# Mutating a minibinder against PrtN

The target was the pyocin activator protein PrtN from an unclassified Planctomycetota bacterium.

Target sequence: MSSNSEVKSIGIIKDLAELPLGAIISEDALAKIFDRHQVSVKRAVERKELPPSVRLFGEPVWTAGTLIAHLEKRLRVAADEQTKLEKRIGELTA

Starting binder, 83 residues: STKKKLYELAVEFLKAFKKTRPAFKALKEKIKKKHGGDDKKVAEELKEIAKQLGIDEDFAELFANDEAFKELEKEVEELVANQ

Predicted structure:
Amino acid sequence: MSSNSEVKSIGIIKDLAELPLGAIISEDALAKIFDRHQVSVKRAVERKELPPSVRLFGEPVWTAGTLIAHLEKRLRVAADEQTKLEKRIGELTA
Amino acid sequence: STKKKLYELAVEFLKAFKKTRPAFKALKEKIKKKHGGDDKKVAEELKEIAKQLGIDEDFAELFANDEAFKELEKEVEELVANQ
């Protein structure tokens, strides 16, 4: 998931939370959820921002619970970083 | 519950994000003044600054774009209401 998607991940987590935590999510299904929130799965994969997938009959899949936990962790980190970002921006403005 | 945890995290993030938006808007205005309103030069410098700050340029637009922020705020409010 790109750095932009951390801000938009609230909607993604909400959509995933409508599923059972054990629900199996294919890469194609995940891409549809991400697209709904204008987030690129391709970019997230390239940046290694998704949790590790498991193989189900040779196909990469995730569970909804694993995706939610990972995205919540990234959102919490992003929230913690906002104060540092505000300070750095202020320094550039001064 | 999962939804309660998400709600609390979303509210925390939104509060932090609201503090950063005015700072970024002030920076954008300084850059606009510097270039005399040349939108292409402003966009180029904002892209470079976003790279320095370690943020995606799409993310930088969210700081400055009131419509995108209002959509995020509405989404958080709907999450709260459905709890």
């Amino acid at each position: 998931m790109s750095s932009n998607s951390e801000v938009k991940s609230i909607g993604i987590i909400k959509d995933l939370a409508e599923l059972p935590l054990g629900a199996i999510i294919s890469e194609d299904a995940l891409a549809k959820i991400f697209d709904r929130h204008q987030v690129s799965v391709k970019r997230a994969v390239e940046r290694k921002e998704l949790p590790p997938s498991v193989r189900l009959f040779g196909e990469p899949v995730w569970t909804a619970g694993t995706l939610i936990a990972h995205l919540e962790k990234r959102l919490r980190v992003a929230a913690d970083e906002q104060t540092k970002l505000e300070k750095r921006i202020g320094e550039l403005t001064a | 519950s999962t939804k309660k945890k998400l709600y609390e995290l979303a509210v925390e993030f939104l509060k932090a994000f609201k503090k950063t938006r005015p700072a970024f808007k002030a920076l954008k205005e300084k850059i606009k003044k510097k270039h005399g309103g040349d939108d292409k030069k402003v966009a180029e410098e904002l892209k470079e600054i976003a790279k320095q700050l370690g943020i995606d340029e799409d993310f930088a637009e969210l700081f400055a774009n009131d419509e995108a922020f209002k959509e995020l705020e509405k989404e958080v409010e709907e999450l709260v209401a459905n709890q």

Every structure and binding effect described here was computed, not measured.

## The middle and end of the binder's first helix

I'd call A26L neutral for predicted binding. The binder's Ala26 only grazed target Thr93, and leucine came no closer to real packing. The starting design remained the current lead.

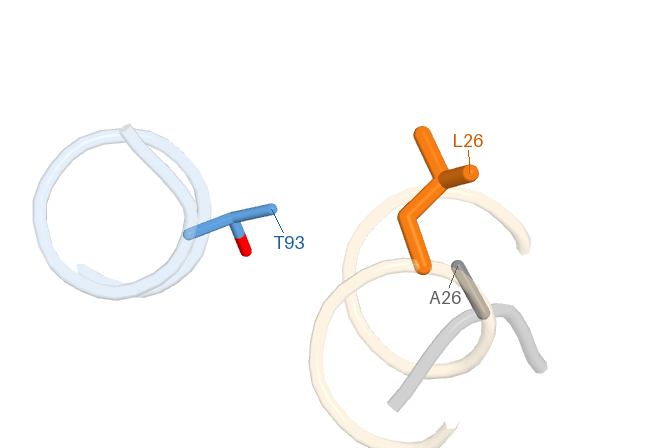
A26L beside target Thr93, with the old side chain in gray, the new one in orange and target residues in blue. Only one of the repeated predictions is pictured each time, with dashes for its possible hydrogen bonds; the text goes by what most predictions agree on, which may be fewer bonds.

With the T20Y variant, the prediction was weaker binding. The binder's Thr20 had hydrogen-bonded to target Gln82, including its backbone, and packed against Leu85 and Glu86. The variant could not be placed reliably, perhaps because tyrosine was too long for a site that suited threonine's short reach.

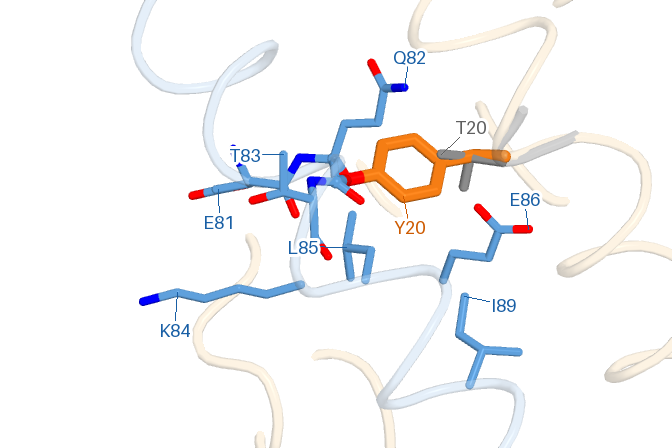
T20Y with target Gln82, Leu85, Glu86 and their neighbors.

The A16F variant underperformed the current lead in predicted binding. The binder's Ala16 had rested against target Gln82, whereas phenylalanine gave no trustworthy model of the complex. A ring probably needed more room than this spot offered.

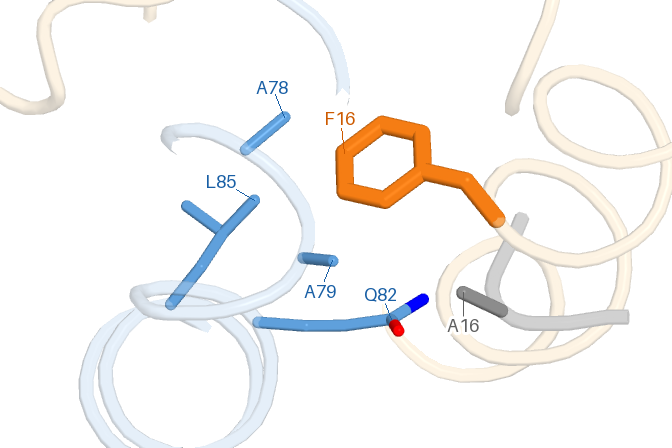
A16F with target Ala78, Ala79, Gln82 and Leu85.

A26M yielded a binder expected to grip the target about as firmly as the current lead. Flexible methionine, like alanine and leucine, merely brushed target Thr93, suggesting that this position lay too far out for extra bulk to matter.

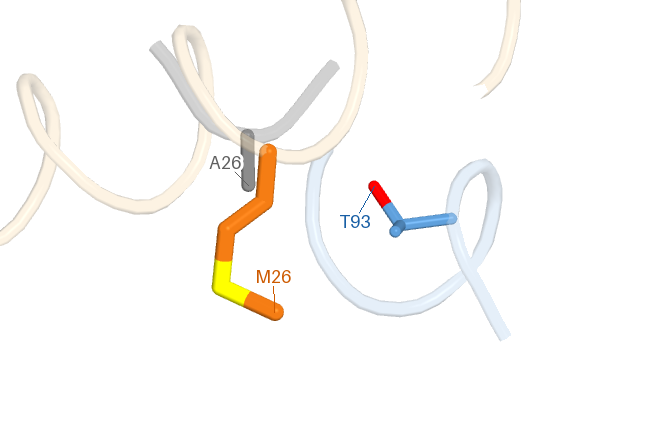
A26M beside target Thr93.

Here F24R lowered predicted binding. The binder's Phe24 had lain against target Ile89, and with arginine the binding geometry became uncertain. A charged group was probably a poor substitute for a ring against that hydrocarbon side chain.

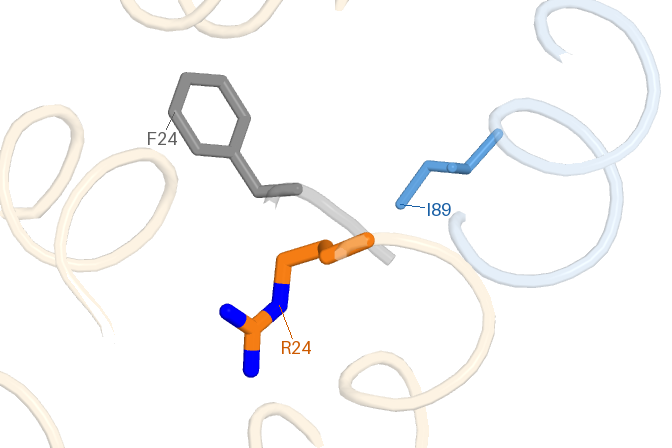
F24R beside target Ile89.

## The binder's third and fourth helices

I'd call A81E a draw for modelled binding. Neither alanine nor glutamate at this fourth-helix position touched the target consistently. Elsewhere, the salt bridge from binder Lys5 to target Glu72 disappeared, as did the packing of binder Leu6 on target Lys14, without evident cost.

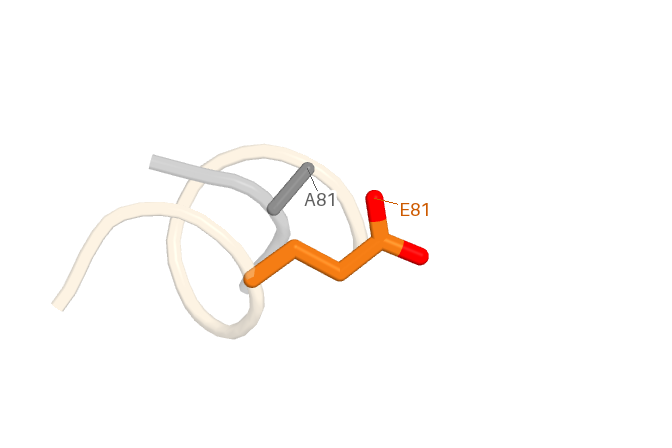
A81E, with no target residue near enough to draw.

For the F59E variant, the prediction was stronger binding, and it became the current lead. In the third helix, binder Phe59 had leaned on target Asn4, while glutamate packed against Ser3 and hydrogen-bonded to it. A carboxylate plausibly suited the target's polar N-terminal stretch, although one pair of models could not establish that as the cause.

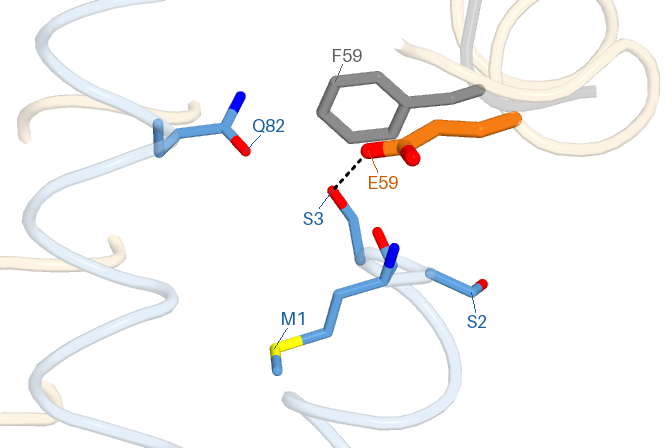
F59E with target Met1, Ser2, Ser3 and Gln82, the old binder overlaid on the new pose.

## Back along the first helix

The T20Y variant, now built on F59E, fell far short of the current lead in predicted binding. Binder Thr20 had still hydrogen-bonded to target Gln82 and packed on Leu85, and tyrosine again left no dependable pose. The repeat strengthened the inference that this site had little room.

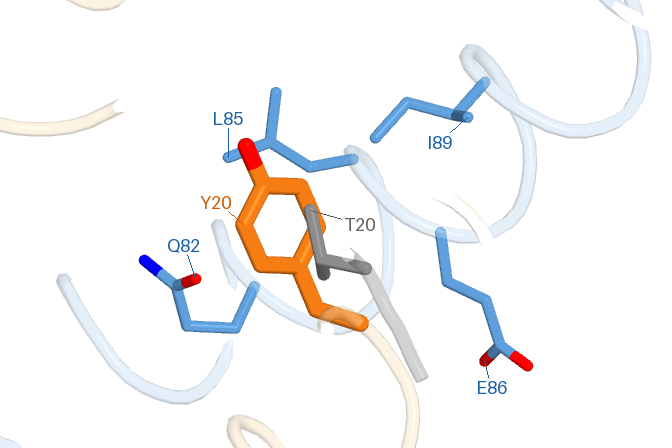
T20Y with target Gln82, Leu85, Glu86 and Ile89.

K19L yielded a binder expected to hold the target less firmly than the current lead. Binder Lys19 had packed against target Glu86, which leucine scarcely reached. Lysine's length and positive charge probably made it a better neighbor for the acid, even without a modelled salt bridge.

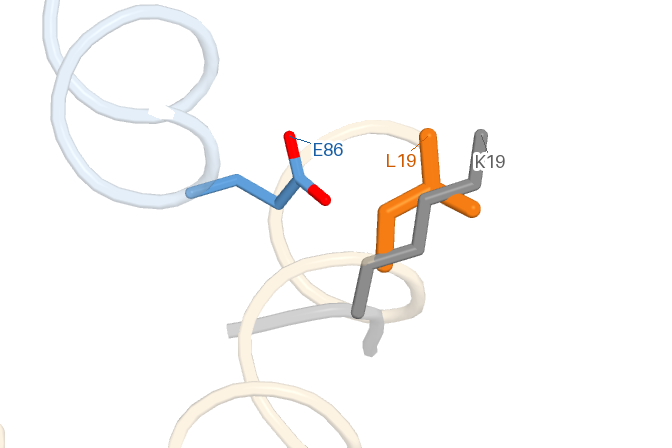
K19L beside target Glu86.

Here L9A raised predicted binding and was carried forward with F59E. Binder Leu9 had packed on target Leu75 and Arg76, and alanine kept both while also meeting Glu72. Binder Thr2 gained contact with target Leu21, and binder Lys3 packed on target Ala17 and hydrogen-bonded to its backbone. Some packing on target Ile10 and Lys14 was lost. The smaller side chain may have let the start of the helix settle closer.

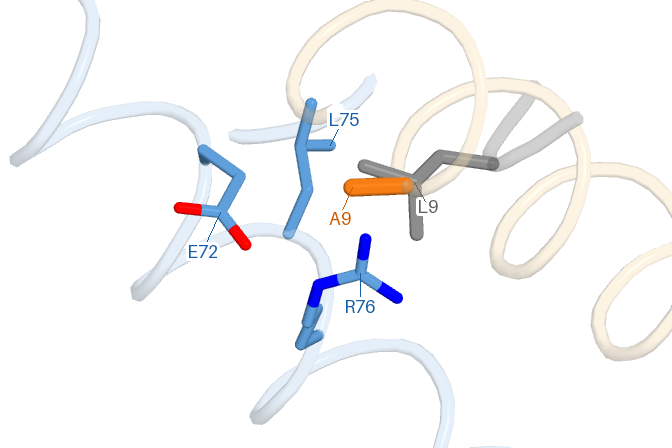
L9A with target Glu72, Leu75 and Arg76.

## Around the target's Val7

I'd call L72I even with the current lead for computed binding, and it was not kept. Both leucine and isoleucine at this fourth-helix position packed on target Val7, which seemed to accept either branched hydrophobic shape.

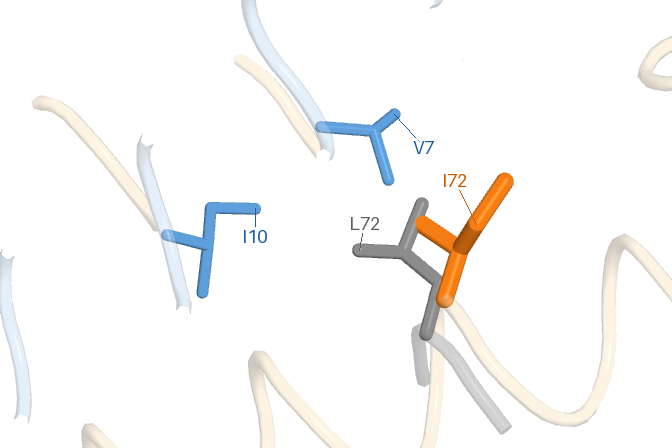
L72I with target Val7 and Ile10.

For the E59F variant, the prediction was roughly unchanged binding, so glutamate stayed. The restored phenylalanine gave up the hydrogen bond to target Ser3 but packed on Ser3, Asn4, Val7 and Gln82, while binder Phe13 lost touch with Ser3. Glutamate's earlier advantage was therefore not apparent with Ala9 present, perhaps because broader packing made up for the missing bond.

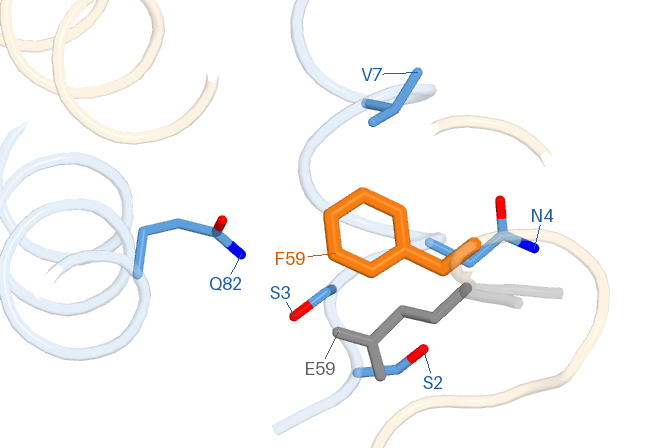
E59F with target Ser2, Ser3, Asn4, Val7 and Gln82.

The F13W variant far outperformed the current lead in predicted binding and took its place. Binder Phe13 had touched target Ser3, Glu6, Val7, Leu75, Ala78, Ala79 and Gln82. Tryptophan left Ser3 and Gln82, kept the rest and reached Ile10, while binder Ala16 picked up Gln82.

The larger ring probably filled this mostly hydrophobic patch between target helices more completely. The gain came despite losing hydrogen bonds from binder Thr20 to the Gln82 backbone and from binder Glu59 to Ser3, along with binder Leu27's packing on target Thr93.

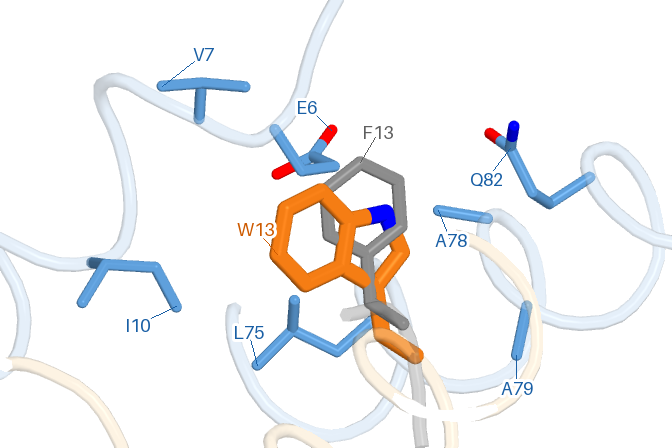
F13W with target Glu6, Val7, Ile10, Leu75, Ala78, Ala79 and Gln82.

## The flanks of the interface

L79Y yielded a binder expected to grip far less firmly than the current lead. Tyrosine packed on target Ile13 and Lys14 just as binder Leu79 had, although binder Tyr7 lost contact with target Ala17. The ring may have crowded the site, but these contacts did not explain so large a drop.

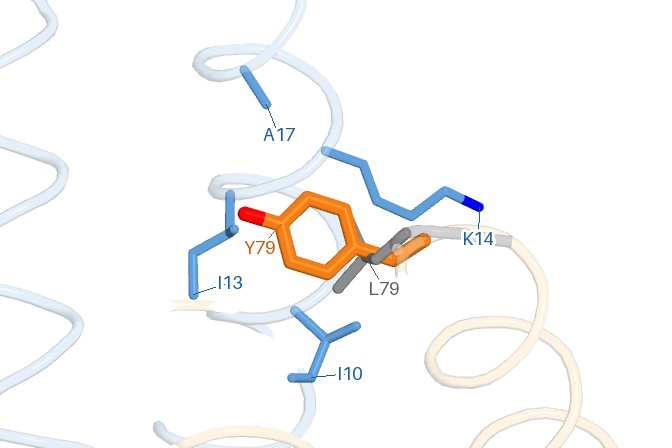
L79Y with target Ile10, Ile13, Lys14 and Ala17.

Here I55Y lowered predicted binding sharply. Ile55, in a binder loop, had packed on target Leu85. Tyrosine kept that contact, added Gln82 and Ile89, and hydrogen-bonded to Gln82, while the first helix gained packing on target Ile89 and Thr93. However, binder Thr20 lost its hydrogen bond to Gln82, binder Phe17 lost its packing there, and binder Trp13 came away from target Ile10. Tyrosine apparently made its new contacts at the expense of more valuable ones.

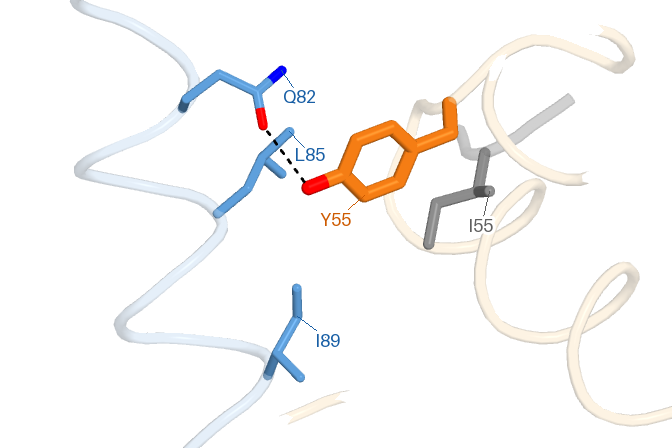
I55Y with target Gln82, Leu85 and Ile89.

I'd call K5R neutral for predicted binding, and it was not adopted. Like binder Lys5, arginine packed on target Glu72 and hydrogen-bonded through its backbone to Arg76. It added a salt bridge to Glu72, and binder Glu59 gained contact with target Asn4. Water may have competed for the charged groups, leaving little net benefit.

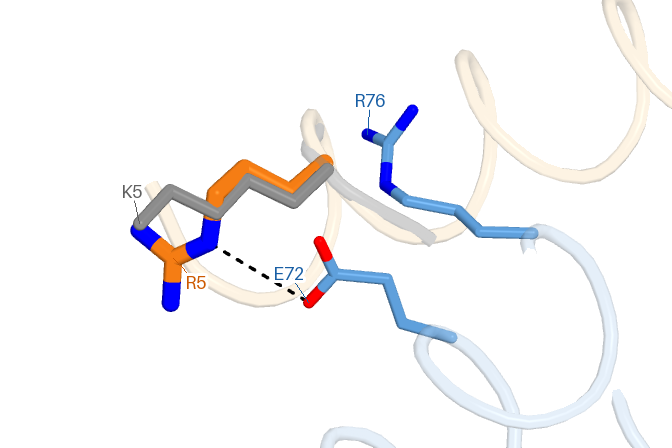
K5R with target Glu72 and Arg76.

## What the target wants from a binder

The best design carried L9A+F13W+F59E. Its interface was modelled with confidence, and it was predicted to bind far better than the starting design.

Final binder: STKKKLYEAAVEWLKAFKKTRPAFKALKEKIKKKHGGDDKKVAEELKEIAKQLGIDEDEAELFANDEAFKELEKEVEELVANQ

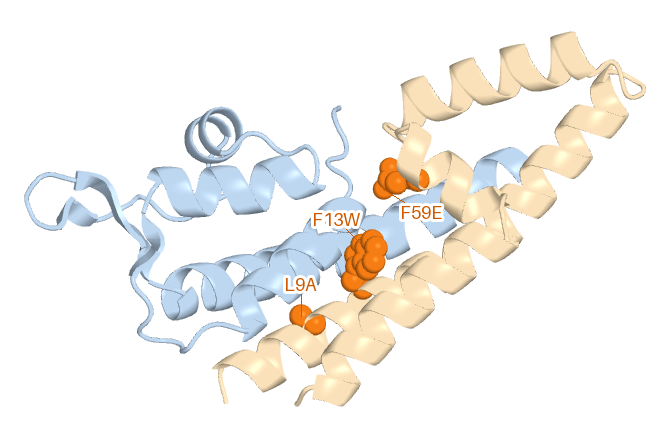
The final complex, with the target in pale blue, the binder in pale orange and the side chains changed by L9A+F13W+F59E as orange spheres.

The binder's first helix carried most of the interface. The predictions favored a large aromatic, tryptophan, at binder position 13, against target Val7, Ile10, Leu75, Ala78 and Ala79. On either side they favored small residues: Ala9 against target Glu72, Leu75 and Arg76, and Ala16 and the hydrogen-bonding Thr20 against target Gln82. Farther along, they preferred hydrophobic Phe24 against target Ile89, and lysine over leucine at binder position 19 near target Glu86.

Outside that helix, they favored aliphatic side chains, with binder Ile55 on target Leu85 and binder Leu79 on target Ile13 and Lys14. Glutamate at binder position 59 helped only in the starting background, and positions 5, 26, 72 and 81 tolerated the substitutions tried.

The predictions argued against aromatic rings at binder positions 16, 20, 55 and 79, against arginine at 24, and against new contacts that displaced those around target Ile10 and Gln82.